Student: The target is bacterial phosphoheptose isomerase: MQIVIDLDGTICREMRQFSRPLAEPIPGAVETVNELYDRGDTIIIYSARTWAEYEVTVDWLRRHGVKYHQLMLGKPVGDLWIDDRSVNPRDMGWDGIRKQLIDTKQ

The starting minibinder is: HKSKKEIELEKAYIELSKIAKKFGVKFSFKDGILTIEIDKPKAPDEERFKLILRAIKRFGDENTKIFNNQ

This is the structural model for those sequences.
């Protein structure tokens, strides 16, 4: 599968701009993303961070061992996304995403 | 009785603090922890993120704290 994943508030905790280089991973996020990667899914990280944060973002992903194929910056900041192909980690949690995407596909 | 590692980190703190002044960023270093304070912008975001990255690489993310005073 090709899976497009947000960064701030999704893989790592939401932080003020200059604190983002030290953001903590959300429990279960990195492990689940890496399992999707390891099973052969294409992982695209799509973030509203600007180009000014490119190097610190790549370094953050490296320090936390996140596996991905592409990092895309400059995603529009939106209050609400209406899309027919989406899941919300705040509603399901990463445990719920794991159960839906990994544990039900034996 | 400072170790070689402590001496190296103190030198890095001094060097980075000189650079930080140019960009409106304040460093303090105590008990092995580098604290970074971001004040009102005096420099482009890219330059401040580059400085933060250099600090994280030299001190380690576990020994670095950042406070936004904006």
């Amino acid at each position: 599968m090709q899976i497009v994943i947000d960064l701030d508030g999704t893989i790592c905790r939401e932080m003020r701009q200059f604190s983002r280089p030290l953001a903590e991973p959300i429990p279960g996020a990195v492990e689940t993303v890496n399992e999707l990667y390891d099973r052969g899914d294409t992982i695209i990280i799509y973030s509203a961070r600007t180009w000014a944060e490119y190097e610190v973002t790549v370094d953050w992903l490296r320090r936390h061992g996140v596996k991905y194929h592409q990092l895309m910056l400059g995603k529009p900041v939106g209050d609400l996304w209406i899309d027919d192909r989406s899941v919300n980690p705040r509603d399901m949690g990463w445990d719920g995403i794991r159960k839906q995407l990994i544990d039900t596909k034996q | 009785h400072k170790s070689k590692k402590e001496i190296e980190l103190e030198k890095a703190y001094i060097e980075l603090s000189k650079i930080a002044k140019k960009f409106g960023v304040k460093f303090s270093f105590k008990d092995g922890i580098l604290t970074i304070e971001i004040d009102k912008p005096k420099a482009p975001d890219e330059e401040r993120f580059k400085l933060i990255l250099r600090a994280i690489k030299r001190f380690g993310d576990e020994n670095t704290k950042i406070f936004n005073n904006q």

All structures and binding effects discussed here are inferred by computation rather than measured.

What happens with Thr64Ala? The binder's Thr64, on strand 3, rests against target Leu22.

Tutor: The substitution is predicted to be deleterious, so the starting design remains the incumbent, the best design so far. The mutant has no reliably modelled bound position. Alanine is probably too short to cover the leucine.

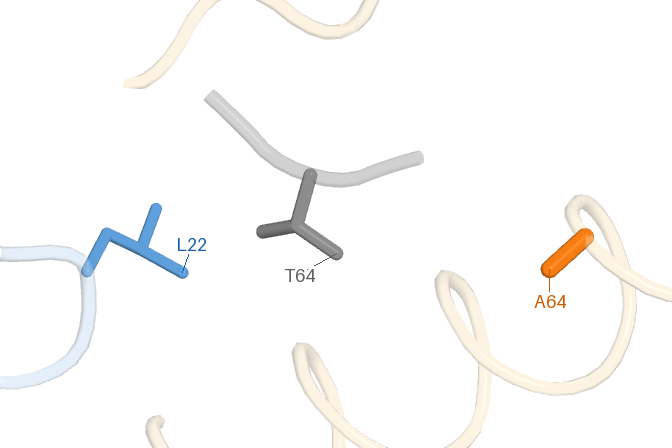
Thr64Ala is overlaid on the incumbent's pose near target Leu22, with the old side chain gray, the new one orange and target residues blue. Dashes in these pictures mark polar contacts in a single prediction; the discussion ignores those that don't recur across predictions.

Student: What about Asn68Asp? On the same strand, the asparagine touches target Arg16 and hydrogen-bonds to target Ser19.

Tutor: Predicted binding is greatly improved, and this mutant becomes the incumbent. Asp68 lies against target Arg16 and Phe18, makes a backbone hydrogen bond with that arginine, and hydrogen-bonds to the backbone of target Gln17 and Phe18. Binder Ile66 also gains contact with target Ser19. A carboxylate is a good acceptor for backbone NH groups, and the nearby positive arginine may favor it further.

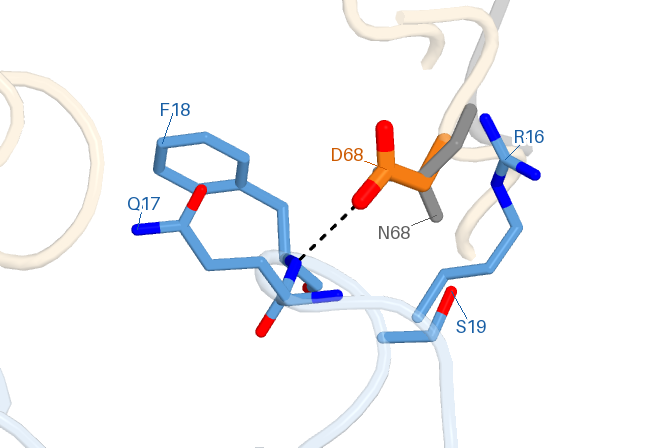
Asn68Asp is shown with target Arg16, Gln17, Phe18 and Ser19.

Student: So binder Ile66, also on strand 3, now meets target Ser19 and Leu22. How does Ile66Met fare?

Tutor: The modelled interaction gets much weaker, and the isoleucine stays. The mutant's placement is uncertain, but a long, flexible methionine may fit this spot less snugly than a compact, branched side chain.

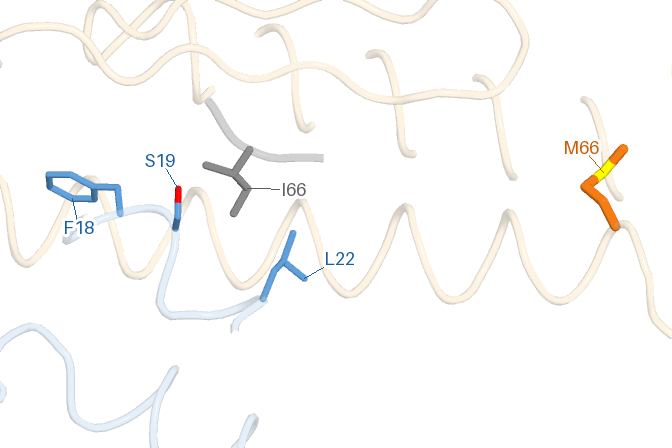
Ile66Met is overlaid on the incumbent's pose beside target Phe18, Ser19 and Leu22.

Student: On binder helix 2, Ile52 sits against target Phe18 and Pro21. What does Ile52Gly do?

Tutor: It is expected to reduce affinity sharply and is not kept. No dependable complex emerges. Glycine removes the side chain that covers those two nonpolar rings, and it may also destabilize the helix.

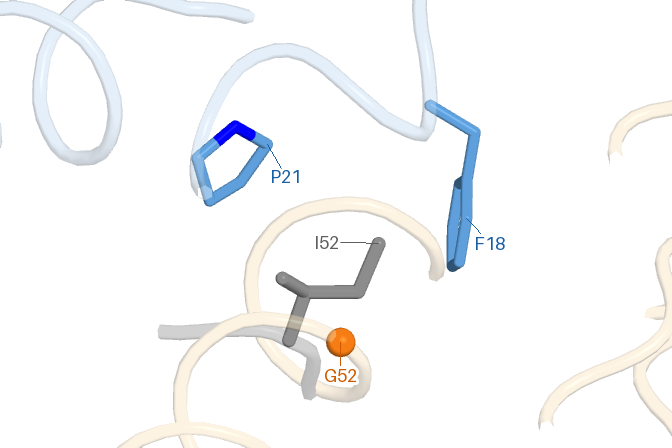
Ile52Gly is shown with target Phe18 and Pro21.

Student: And Phe49Met + Leu53Gln, on the same helix? Phe49 touches target Gln17, Phe18, Pro21, Ala52, Glu53 and Val56, while Leu53 touches target Glu55, Val56 and Asp59.

Tutor: Predicted binding is greatly reduced, so the incumbent stands. The new contacts cannot be assigned with confidence. Losing an aromatic ring while making its neighbor polar plausibly disrupts the central packing, though neither substitution can be blamed individually.

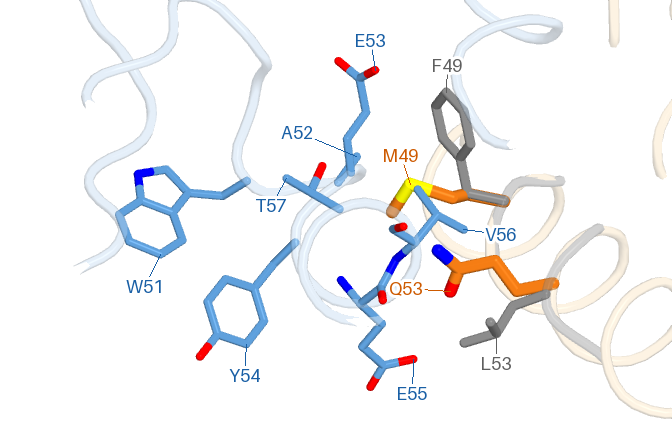
Phe49Met + Leu53Gln is overlaid on the incumbent's pose beside the target stretch from Trp51 to Thr57.

Student: Back at binder Ile66, against target Ser19 and Leu22, what comes of Ile66Leu?

Tutor: It is predicted to be strongly deleterious and is dropped. The binding geometry is unresolved here too. Leucine matches isoleucine in size and is similarly hydrophobic, so shape seems to matter. Like methionine, it lacks the branch at the beta carbon that suits a strand.

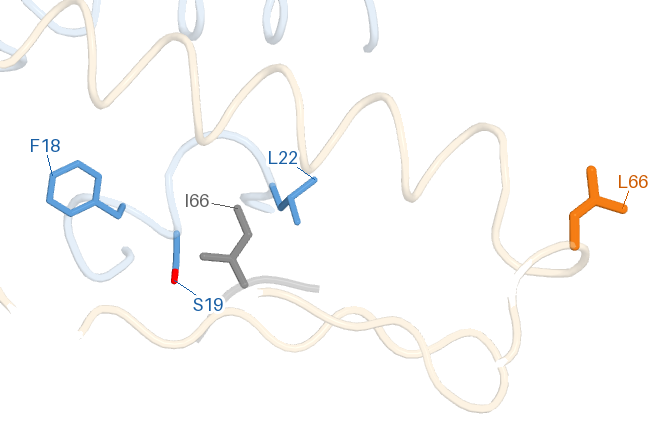
Ile66Leu is overlaid on the incumbent's pose near target Phe18, Ser19 and Leu22.

Student: What about Lys18Glu + Asp68Asn? Binder Lys18, on helix 1, has no persistent target contact, while Asp68 engages target Arg16, Gln17 and Phe18.

Tutor: The modelled interaction gets far weaker, and neither substitution is carried forward. Binder Glu18 likewise makes no lasting contact. Asn68 still engages target Arg16 but loses Gln17 and Phe18. That loss is the likely cause, since it undoes the earlier favorable substitution, though an effect of Lys18Glu cannot be excluded.

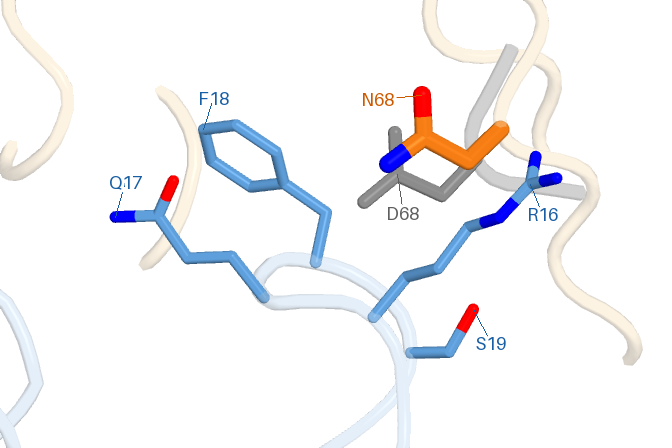
Asp68Asn is shown with target Arg16, Gln17, Phe18 and Ser19.

Student: How does Asp45Ala + Thr64Val compare? Asp45, on helix 2, hydrogen-bonds to target Gln17 and touches target Phe18, and Thr64 touches target Leu22.

Tutor: The pair is expected to enhance affinity, and both join Asp68 in the new incumbent. Ala45 gives up the hydrogen bond but keeps the phenylalanine contact, and Val64 still meets the leucine. Each puts a less polar side chain against a hydrophobic partner, and alanine suits a helix as valine suits a strand. Either or both could explain the gain.

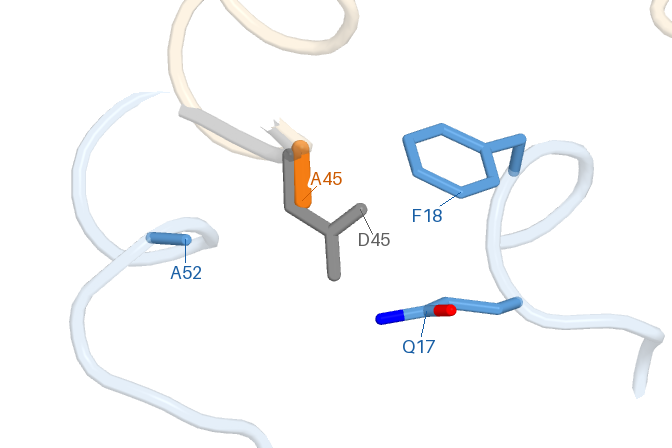
Asp45Ala is shown with target Gln17, Phe18 and Ala52.

Student: What does Asp68Pro do? The aspartate is hydrogen-bonded along the target segment from Arg16 to Phe18.

Tutor: Predicted binding is reduced, so Asp68 stays. Pro68 touches target Arg16 and makes a backbone hydrogen bond with target Ser19, while the backbones of binder Asn69 and target Arg16 bond to each other. These gains apparently fail to offset losing the aspartate's bonds and a contact between binder Gln70 and target Phe18.

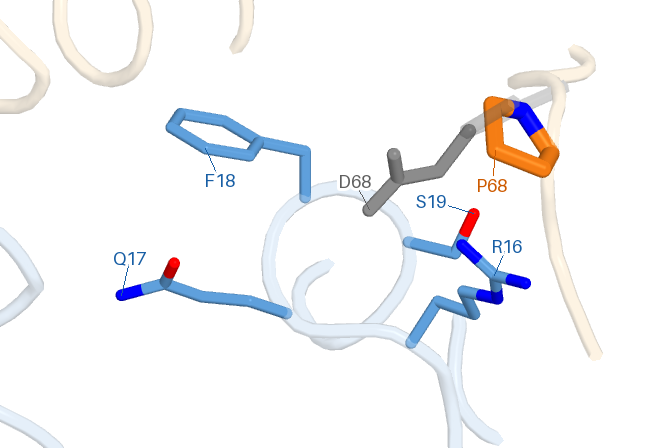
Asp68Pro is shown with target Arg16, Gln17, Phe18 and Ser19.

Student: Binder Phe49 reaches from target Gln17, Phe18 and Pro21 across to target Ala52, Glu53 and Val56. What is the prediction for Phe49Ser?

Tutor: It is expected to reduce affinity greatly, leaving the incumbent in place. The mutant cannot be positioned reliably. A small polar serine presumably leaves empty the space that the ring fills between those two parts of the target.

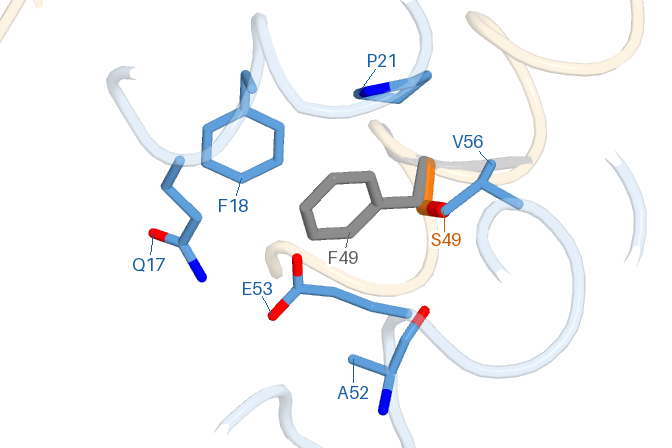
Phe49Ser is overlaid on the incumbent's pose among target Gln17, Phe18, Pro21, Ala52, Glu53 and Val56.

Student: And Phe49Asp, replacing the same ring among the same target neighbors?

Tutor: This is also predicted to be strongly deleterious and is discarded. There is no trustworthy bound structure, but aspartate would probably bury a charge among nonpolar groups, close to the like charge of target Glu53.

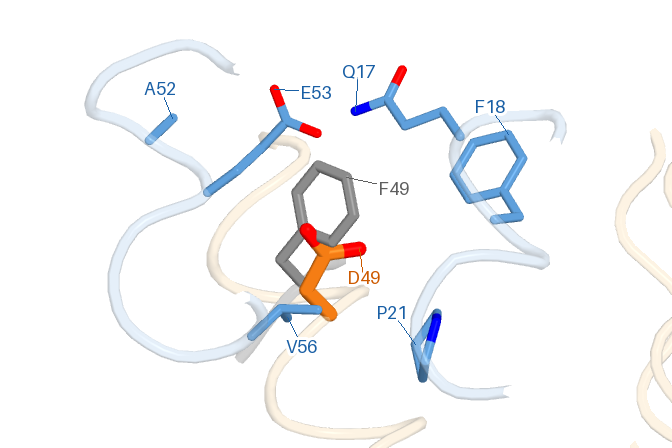
Phe49Asp is shown with target Gln17, Phe18, Pro21, Ala52, Glu53 and Val56.

Student: What happens with Asp68Asn alone? The incumbent's aspartate engages target Arg16 and the backbone of target Gln17 and Phe18.

Tutor: The modelled interaction gets much weaker, so the aspartate is retained. Asn68 keeps only the backbone hydrogen bond with target Arg16, and binder Gln70 loses contact with target Phe18. The substitution is therefore costly even without Lys18Glu. Because the two side chains have nearly the same shape, the carboxylate's charge and extra acceptor oxygen are the likely difference.

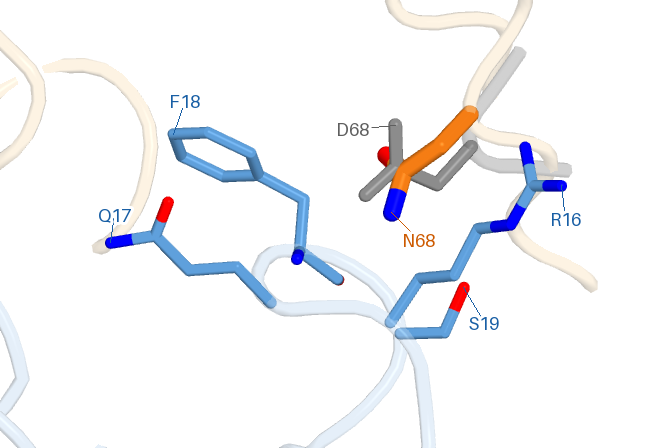
Asp68Asn is shown beside target Arg16, Gln17, Phe18 and Ser19.

Student: How about Phe49Gln, where the binder's ring spans the target surface from Phe18 and Pro21 to Val56?

Tutor: Predicted binding is again greatly reduced, and Phe49 stays. No clear binding mode emerges. Glutamine is longer than serine and, unlike aspartate, uncharged, so the results together suggest a need for a broad hydrophobic surface.

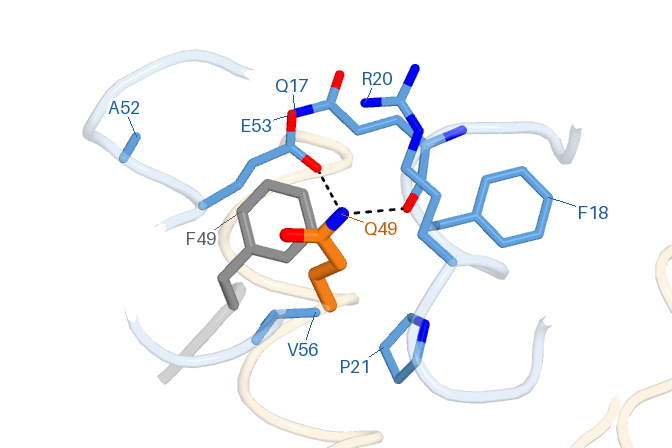
Phe49Gln is shown with target Gln17, Phe18, Arg20, Pro21, Ala52, Glu53 and Val56.

Student: What about Glu46Met + Val64Gln? Glu46, on helix 2, only grazes target Ala52, and Val64 rests on target Leu22.

Tutor: The combination is predicted to be highly deleterious, and the incumbent holds. The mutant's contacts are uncertain. A polar glutamine may be a poor partner for the leucine, consistent with this position's sensitivity to alanine, but the methionine could contribute too.

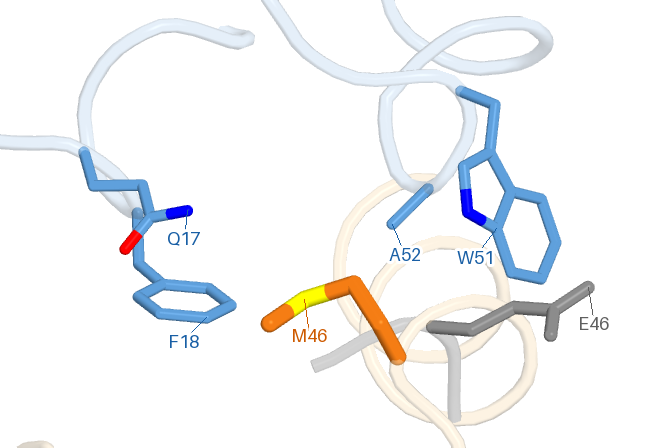
Glu46Met is overlaid on the incumbent's pose near target Gln17, Phe18, Trp51 and Ala52.

Student: Arg48, on binder helix 2, leans on target Phe18. How does Arg48Ile fare?

Tutor: The modelled interaction gets stronger, making this mutant the incumbent. Ile48 contacts the same ring, and binder Gln70 gains a hydrogen bond to target Gln17. A compact hydrophobic side chain may cover the phenylalanine better than a flexible, charged arginine does.

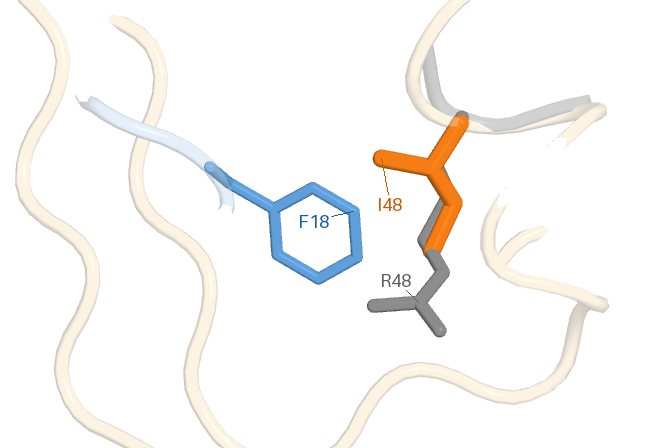
Arg48Ile is shown with target Phe18.

Student: Further along that helix, Lys57 just brushes target Asp59. What does Lys57Glu do?

Tutor: It is predicted to be neutral, so the lysine stays. Glu57 has no consistent target contact, and binder Leu53 loses touch with target Val56. The position is probably too peripheral for its charge to matter much.

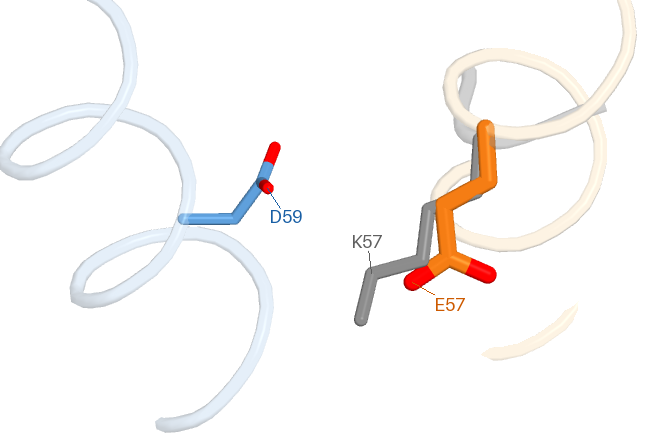
Lys57Glu is shown with target Asp59.

Student: And Ala45Thr, where the binder's alanine touches target Phe18?

Tutor: Predicted binding is essentially unchanged, and Ala45 is kept. Thr45 maintains that contact. Binder Ile66 gains a backbone hydrogen bond with target Ser19, while binder Phe49 loses contact with target Ala52. These shifts may cancel, and the site seems to accept either small, uncharged residue.

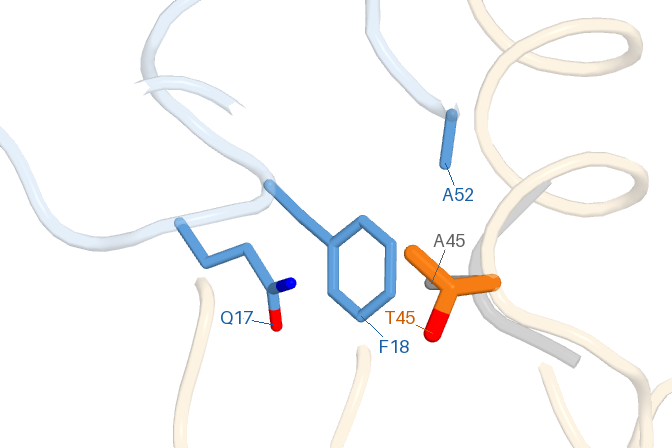
Ala45Thr is shown with target Gln17, Phe18 and Ala52.

Student: Which design comes out best overall?

Tutor: It is the incumbent carrying Asp45Ala + Arg48Ile + Thr64Val + Asn68Asp. Its predicted binding is greatly improved over the start, and its interface is modelled with confidence. Its sequence is: HKSKKEIELEKAYIELSKIAKKFGVKFSFKDGILTIEIDKPKAPAEEIFKLILRAIKRFGDENVKIFDNQ

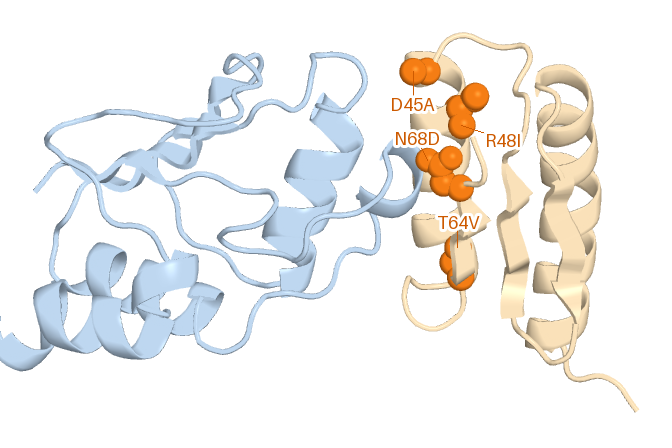
The whole final complex shows the target in pale blue and the binder in pale orange, with side chains that differ from the start as orange spheres.

Student: What does this target want from a binder?

Tutor: The predictions favor hydrophobic cover over target Phe18, Pro21 and Leu22. On binder helix 2, that means phenylalanine at 49, reaching across to target Val56, isoleucine at 48 and 52, and a small uncharged residue at 45. On strand 3, they favor beta-branched side chains, Val64 and Ile66, followed by Asp68 as a polar anchor to the target backbone beside Arg16.

Binder Ile38, Leu53, Ile56 and Gln70 also line the modelled interface, and binder Asp61 forms a salt bridge with target Arg63, but no mutant isolates their contributions.

In the binder, the predictions argue against small or polar residues at 49, glycine at 52, and alanine or possibly glutamine at 64. Even conservative swaps deserve caution, since leucine at 66 and asparagine at 68 are each expected to reduce affinity greatly.